User: The target is a bacterial UbiD family decarboxylase: MNYIEELKDVIRHLHGVEATHLESVPVTEKFRGKTIWDGVVEVFELKGHPQSNRMYAWAHETDDPQGKRQHVTVLHSHPVTSPQTAVRAAIIQEFRTLDTAEET
The starting antibody Fv, numbered sequentially along each chain, is: VH: QVQLVQSGAEVKKPGSSVKVSCKASGYDFEDYYINWVRQAPGQGLEYLGIIVPIFDKTNYNEKFKGRVTITADKSTSTAYMELSSLRSEDTAVYYCAREPIRLFNIPDNDYVWGQGTMVTVSS VL: DVVMTQSPLSLPVTLGQPASISCRSSQSLVDINGYQHLYWFQQRPGQSPRRLIYQGSNRDSGVPDRFSGSGSGTDFTLKISRVEAEDVGVYYCMQTFVHPRTFGQGTKLEIK

Predicted structure:
Amino acid sequence: MNYIEELKDVIRHLHGVEATHLESVPVTEKFRGKTIWDGVVEVFELKGHPQSNRMYAWAHETDDPQGKRQHVTVLHSHPVTSPQTAVRAAIIQEFRTLDTAEET
Amino acid sequence: QVQLVQSGAEVKKPGSSVKVSCKASGYDFEDYYINWVRQAPGQGLEYLGIIVPIFDKTNYNEKFKGRVTITADKSTSTAYMELSSLRSEDTAVYYCAREPIRLFNIPDNDYVWGQGTMVTVSS
Amino acid sequence: DVVMTQSPLSLPVTLGQPASISCRSSQSLVDINGYQHLYWFQQRPGQSPRRLIYQGSNRDSGVPDRFSGSGSGTDFTLKISRVEAEDVGVYYCMQTFVHPRTFGQGTKLEIK
């Protein structure tokens, strides 16, 4: 199964909707000059989703011996309006409730 | 080979502080969480807190708020946990542990523990 | 904080028989992408803990296939299909969904 079809299947499984691939968009996200995310975001049109007609998705390899990928899906819904903001939202969710603002 | 090597055992008096170090090697230190966990003799694991070195972000178990400080020195790939105002019930083995950050596109998914540091608080 | 509740706390098992350890969370550990944010750890006597299972059901490298994890949102189970002498130790679940991370109380597995 190719990568795009794998992502479509994940969307169908997790969200119960059909997806049509629209485009692939490279995204780089940095923090204090260090690249913290660099990859390609796949953009999908959704058919039948109650909240939005667009979704962003990607996957990455792990060192799992069975070749298992980890998938991320992000719905096009404010404040997510682009591949870049989809990645940013995923990063924010990963670090929610952390407080590194050791206020000076 | 990924490795976390902790500082040696400590014997402390009540009211003092202890600072345990955790030296990381074999991976990019900034790309992973470091958790701190303790275990009193004969007891279960108790979570202290976490740091993500790249963002210098921390979170602490509320039980230890005000007494625990977790820091990281990126230049030496070393994390530190300092516990102040020590009491006898703080007697425990203190562990550091590397936790993968799921979002980062890094294949190494291993969860790695340090060897533990015994801290004994006695008068 | 998310409360993690393990049962049983003590689990004597006859060698070669199955074992089952339950872990329940005070809230769902499933993210919007369907991943379950739960680890299982094994701590053998006198050793540091070792992760067995990540994301509820995935075995780490080098973990025997007699260990399996399952779960649905708030209820998680670690199973050992045939207990061996080397499995003696304390087993902990830990949620990784929110901060702070929280552990279950531990389940001490013994050979009877």

Reply: Every structure here is predicted, and every outcome is computed from those models rather than measured.

User: With H: and L: marking the binder's heavy and light chains, and target residues unprefixed, what comes of H:glutamate 30 to aspartate with H:threonine 58 to histidine?

Reply: The starting design has no reliable pose, so its contacts are unknown. The variant is about level by the score and remains just as uncertainly placed.

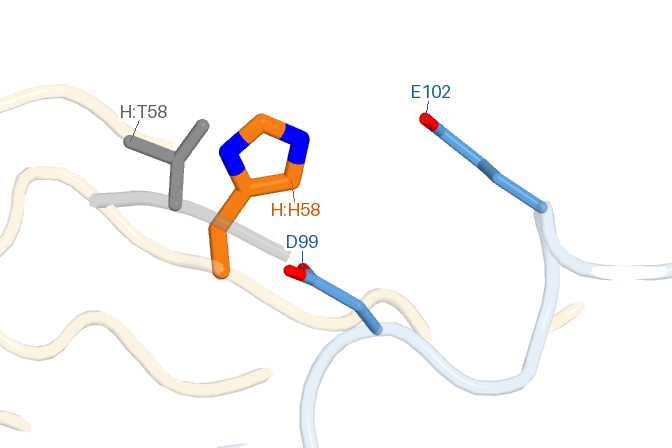
H:threonine 58 to histidine near Asp99 and Glu102, with the old side chain gray, the new one orange and target residues blue. These views use one predicted model apiece and draw its polar contacts as dashes; the text counts only contacts that most of the models share.

User: What about H:tyrosine 33 to threonine with L:glycine 34 to asparagine?

Reply: Neither original residue, in CDR-H1 and CDR-L1, has a known partner. The calculation shows no preference, and there is still no dependable pose to interpret.

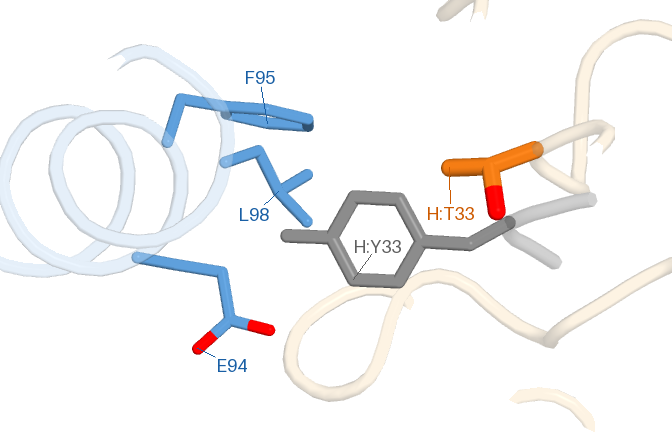
H:tyrosine 33 to threonine, with Glu94, Phe95 and Leu98.

User: And H:tyrosine 33 to threonine with H:threonine 58 to serine?

Reply: The original contacts are again unknown, and the score hardly moves. H:Thr33 grazes Leu98 on a target helix, while H:Ser58 in CDR-H2 finds no consistent partner.

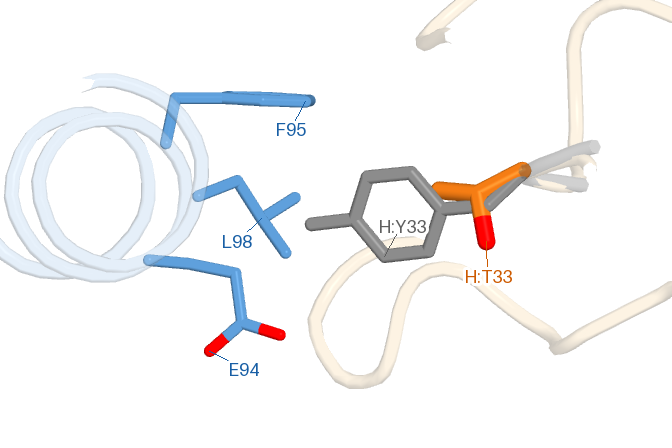
H:tyrosine 33 to threonine beside Glu94, Phe95 and Leu98.

User: How about H:tyrosine 33 to glutamate with H:isoleucine 50 to threonine?

Reply: Neither starting side chain can be placed against the target. This variant roughly ties with the start. H:Thr50 rests on Leu98 and H:Glu33 brushes Glu94 and Phe95, apparently too little to matter.

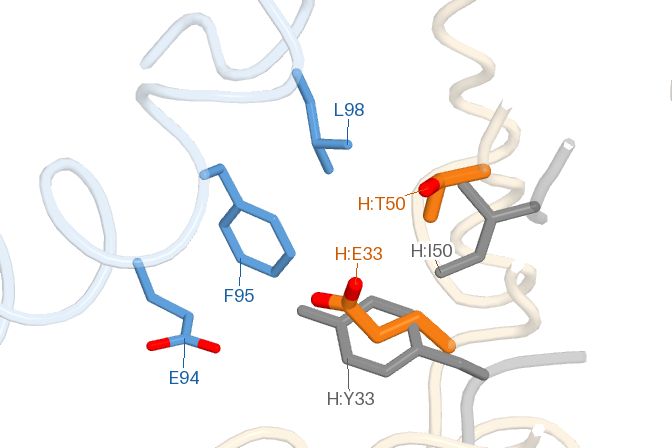
H:tyrosine 33 to glutamate and H:isoleucine 50 to threonine, with Glu94, Phe95 and Leu98.

User: What of H:phenylalanine 55 to arginine with L:glycine 34 to serine?

Reply: These CDR-H2 and CDR-L1 positions begin without assignable contacts. The pair is neither favored nor disfavored, and the pose stays unresolved.

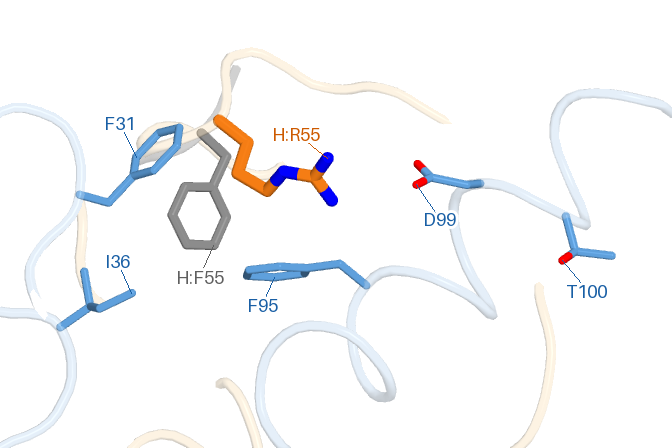
H:phenylalanine 55 to arginine near Phe31, Ile36 and Phe95.

User: And H:isoleucine 101 to arginine with H:asparagine 105 to leucine?

Reply: Both lie in CDR-H3, with no established partners. The score is essentially unchanged, so the start remains the best design so far. Without a trustworthy pose, no chemical explanation follows.

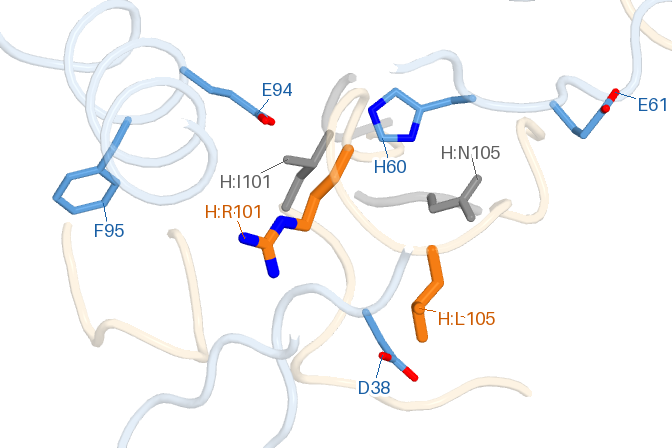
H:isoleucine 101 to arginine and H:asparagine 105 to leucine, with Asp38, His60, Glu94 and Phe95.

User: What happens with H:valine 52 to alanine and L:asparagine 58 to aspartate?

Reply: The old contacts, in CDR-H2 and CDR-L2, are undefined. The calculation favors this variant, and both changes carry forward. H:Ala52 packs against Phe95, and L:Asp58 forms a salt bridge with Lys68. The smaller side chain may let the aromatic ring approach while the charge pair anchors a target loop, but their contributions cannot be separated.

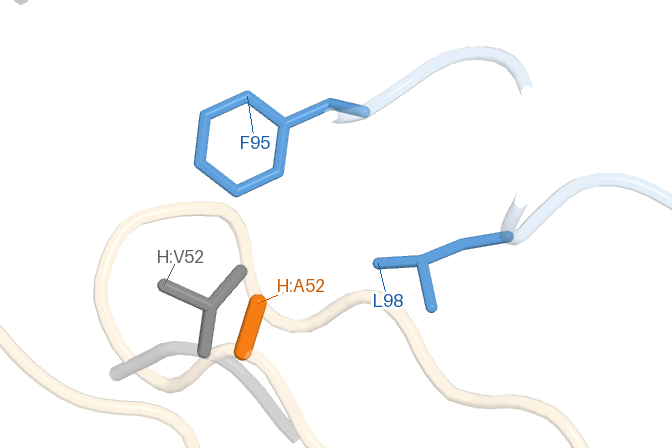
H:valine 52 to alanine, with Phe95 and Leu98.

User: How does H:isoleucine 50 to methionine fare with H:phenylalanine 55 to valine?

Reply: H:Ile50 just reaches Leu98, and H:Phe55 lies against Phe31 and Phe95. The result is on a par with the best design so far, which stands. H:Met50 packs against Leu98 and H:Val55 keeps both aromatic partners, but H:Tyr33 and H:Ala52 lose their packing on Phe95, as H:Lys57 does on Leu98. Gains and losses may cancel.

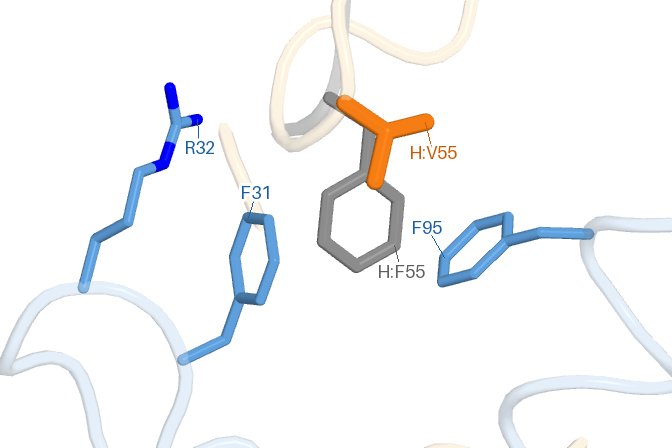
H:phenylalanine 55 to valine near Phe31, Arg32 and Phe95.

User: What about H:leucine 103 to alanine with H:proline 107 to lysine?

Reply: In CDR-H3, H:Leu103 sits against Ala90 and Glu94, and H:Pro107 shares a backbone hydrogen bond with Asp63. This variant is far superior by the score, and both changes are kept. H:Ala103 now meets Ile91 and Glu94, while H:Lys107 retains the backbone bond. Alanine may seat the loop more snugly on the helix, and lysine may suit the acidic stretch around Asp63, though neither is tested alone.

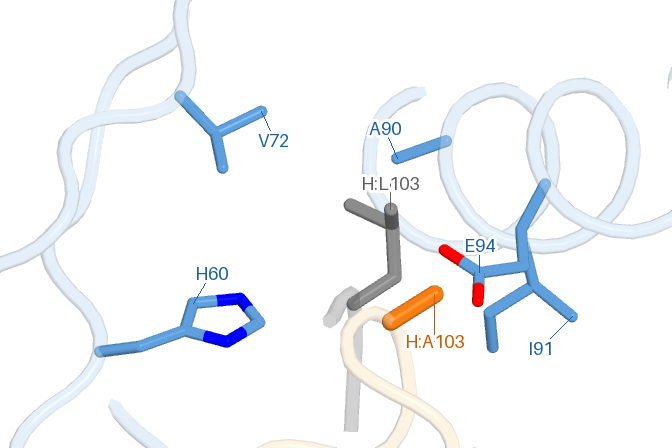
H:leucine 103 to alanine, with Ala90, Ile91 and Glu94.

User: And H:asparagine 59 to leucine with H:arginine 102 to serine?

Reply: H:Asn59 hydrogen-bonds to the backbone of Leu98, and the backbone of H:Arg102 bonds to Glu94. The pair is disfavored by the calculation and set aside. H:Leu59 packs against Leu98 and Ala101, while H:Ser102 only skims His60 and Glu94. Nonpolar contact probably fails to repay the lost hydrogen bonds.

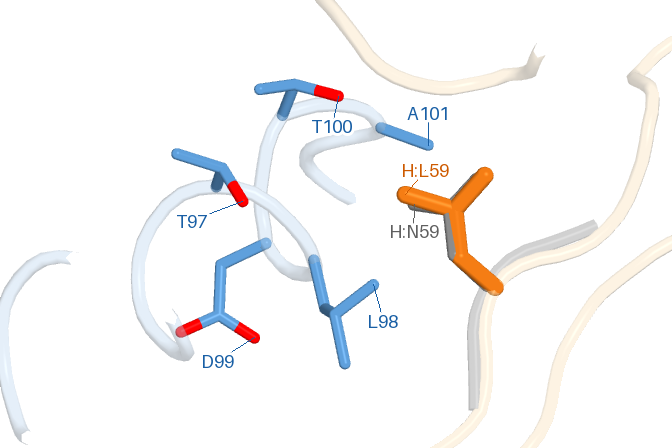
H:asparagine 59 to leucine near Thr97, Leu98 and Ala101.

User: What comes of H:lysine 107 to aspartate with L:tyrosine 35 to aspartate?

Reply: H:Lys107 has its backbone bond with Asp63. L:Tyr35 in CDR-L1 lies on Gln70 and His71, hydrogen-bonding to the latter's backbone and side chain. By the score, the variant is inferior. H:Asp107 preserves the backbone bond, but L:Asp35 scarcely reaches His71. Losing the ring's contacts, adding negative charge near an acidic loop, or both could be responsible.

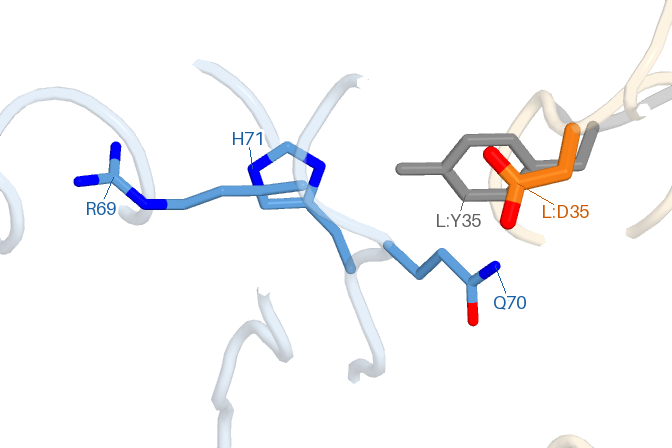
L:tyrosine 35 to aspartate, with Arg69, Gln70 and His71.

User: How about H:isoleucine 50 to methionine with H:phenylalanine 55 to methionine?

Reply: H:Ile50 now packs against Leu98, and H:Phe55 against Phe31 and Phe95. The calculation finds little difference, so neither change is kept. The methionines hold the same partners, suggesting that other hydrophobic shapes can serve here. Elsewhere, the H:Asn105 backbone bonds to His60 and L:Asn33 meets Val72, while L:Gln55 loses its bond to Gln70.

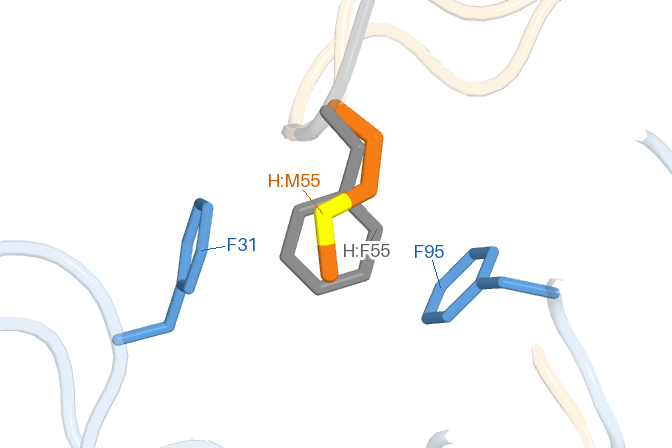
H:phenylalanine 55 to methionine beside Phe31 and Phe95.

User: What of H:asparagine 105 to serine with H:aspartate 110 to lysine?

Reply: H:Asn105 rests on His60, and H:Asp110 sits near the likewise negative Asp64. Favored by the calculation, this becomes the best design so far. H:Ser105 pairs backbone to backbone with Ile36, packs against Trp37 and bonds to the backbone of Asp38, while H:Lys110 lightly touches Asp63. H:Arg102 gains a bond to Gln70 and L:Asn33 packs on His71 and Val72, although L:Tyr35 and L:Gln55 lose hydrogen bonds. A closer fit to the strand and relief of charge repulsion are both plausible reasons.

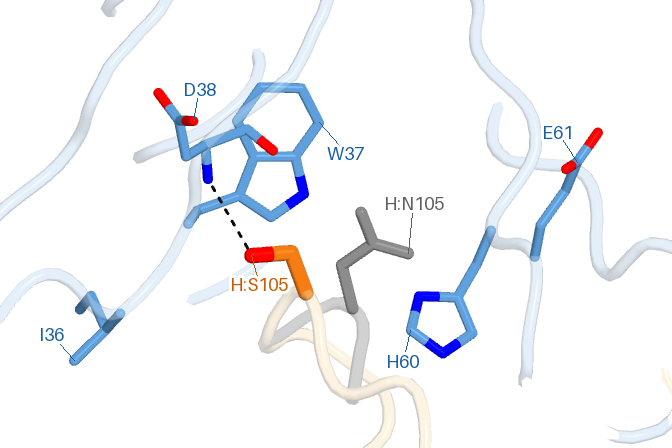
H:asparagine 105 to serine, with Ile36, Trp37, Asp38 and His60.

User: And H:arginine 102 to tyrosine with H:isoleucine 106 to threonine?

Reply: H:Arg102 hydrogen-bonds to Gln70, and the H:Ile106 backbone to His60. The variant comes out inferior by the score. Both new residues bond to His60 through their backbones, and H:Tyr102 also packs against it. L:Tyr35 gains bonds to Arg69 and His71, but losing the Gln70 bond and the salt bridge from L:Asp58 to Lys68 may outweigh that.

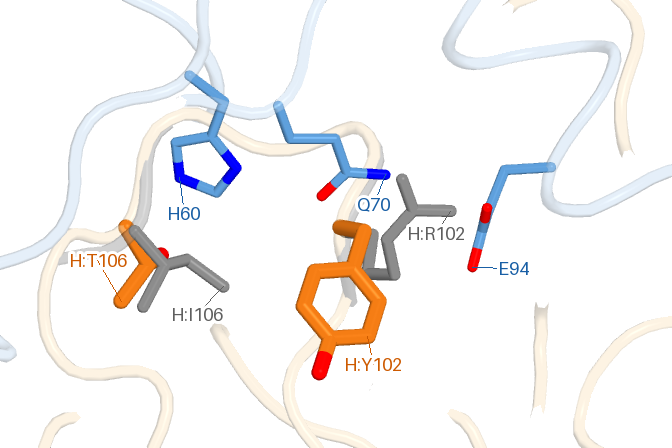
H:arginine 102 to tyrosine and H:isoleucine 106 to threonine near His60, Gln70 and Glu94.

User: What happens with H:phenylalanine 55 to threonine and H:phenylalanine 104 to isoleucine?

Reply: H:Phe55 contacts Phe31 and Phe95, and H:Phe104 contacts Ile36 and Phe95. The calculation strongly disfavors this pair. H:Thr55 keeps the same partners, but H:Ile104 trades Phe95 for Ile91. Neighboring CDR-H3 residues lose contacts with Gln70, Trp37 and His60, while H:Ile54 and L:Tyr35 gain some. Since position 55 tolerates valine and methionine in other variants, the missing ring at 104 is a likely cause, though polar threonine in a hydrophobic patch may also cost.

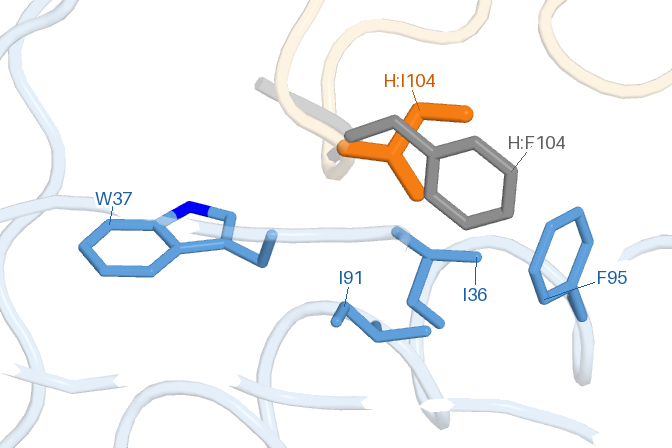
H:phenylalanine 104 to isoleucine, with Ile36, Trp37, Ile91 and Phe95.

User: How about H:serine 105 to asparagine with H:asparagine 109 to serine?

Reply: H:Ser105 engages Ile36, Trp37 and Asp38, and H:Asn109 leans on Thr62. This variant is inferior by the score. H:Ser109 still meets Thr62, whereas H:Asn105 packs against Trp37 and His60 without the hydrogen bonds to the strand. That points to serine's fit at 105, although the change is not isolated.

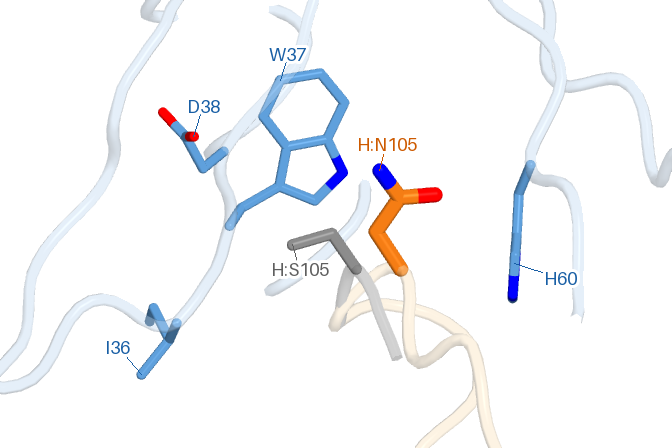
H:serine 105 to asparagine near Ile36, Trp37, Asp38 and His60.

User: Which design is best overall?

Reply: It is this one: VH: QVQLVQSGAEVKKPGSSVKVSCKASGYDFEDYYINWVRQAPGQGLEYLGIIAPIFDKTNYNEKFKGRVTITADKSTSTAYMELSSLRSEDTAVYYCAREPIRAFSIKDNKYVWGQGTMVTVSS VL: DVVMTQSPLSLPVTLGQPASISCRSSQSLVDINGYQHLYWFQQRPGQSPRRLIYQGSDRDSGVPDRFSGSGSGTDFTLKISRVEAEDVGVYYCMQTFVHPRTFGQGTKLEIK

It carries H:Ala52, H:Ala103, H:Ser105, H:Lys107, H:Lys110 and L:Asp58. It is far superior to the start by the score, and its interface is confidently predicted.

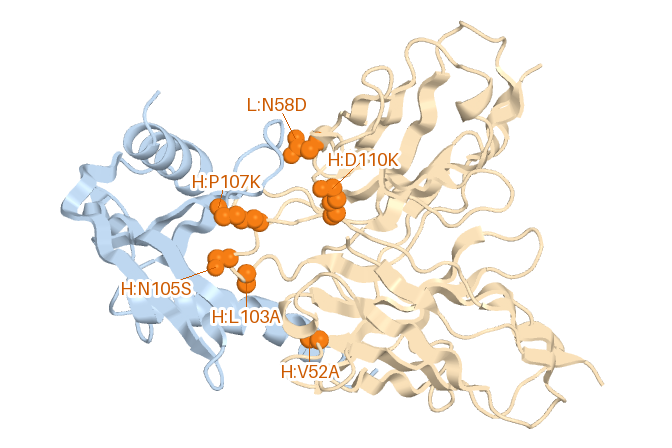
The final complex, with the target pale blue, the binder pale orange and side chains that differ from the start as orange spheres.

User: What does this target want from a binder?

Reply: The predictions favor hydrophobic cover over Phe31, Ile36, Ile91, Phe95 and Leu98. That means an aromatic ring at H:104, small residues at H:52 and H:103, and nonpolar side chains of less exact shape at H:50 and H:55, supported by H:Tyr33 and H:Ile101.

Around that patch, they favor hydrogen bonds from H:Ser105 to the Ile36 strand, H:Asn59 to Leu98 and H:Arg102 to Gln70, with L:Tyr35 packed alongside. The preferred charges are complementary: L:Asp58 faces Lys68, H:Asp28 and H:Asp31 face Lys34, H:Lys57 faces Asp99, and lysines at H:107 and H:110 lie near the acidic Asp63 loop.

With the caution that all changes come in pairs, the predictions argue against acidic residues at H:107 and H:110, bulkier ones at H:52, H:103 and H:105, giving up those hydrogen bonds for packing, and removing the rings of H:Phe104 or L:Tyr35.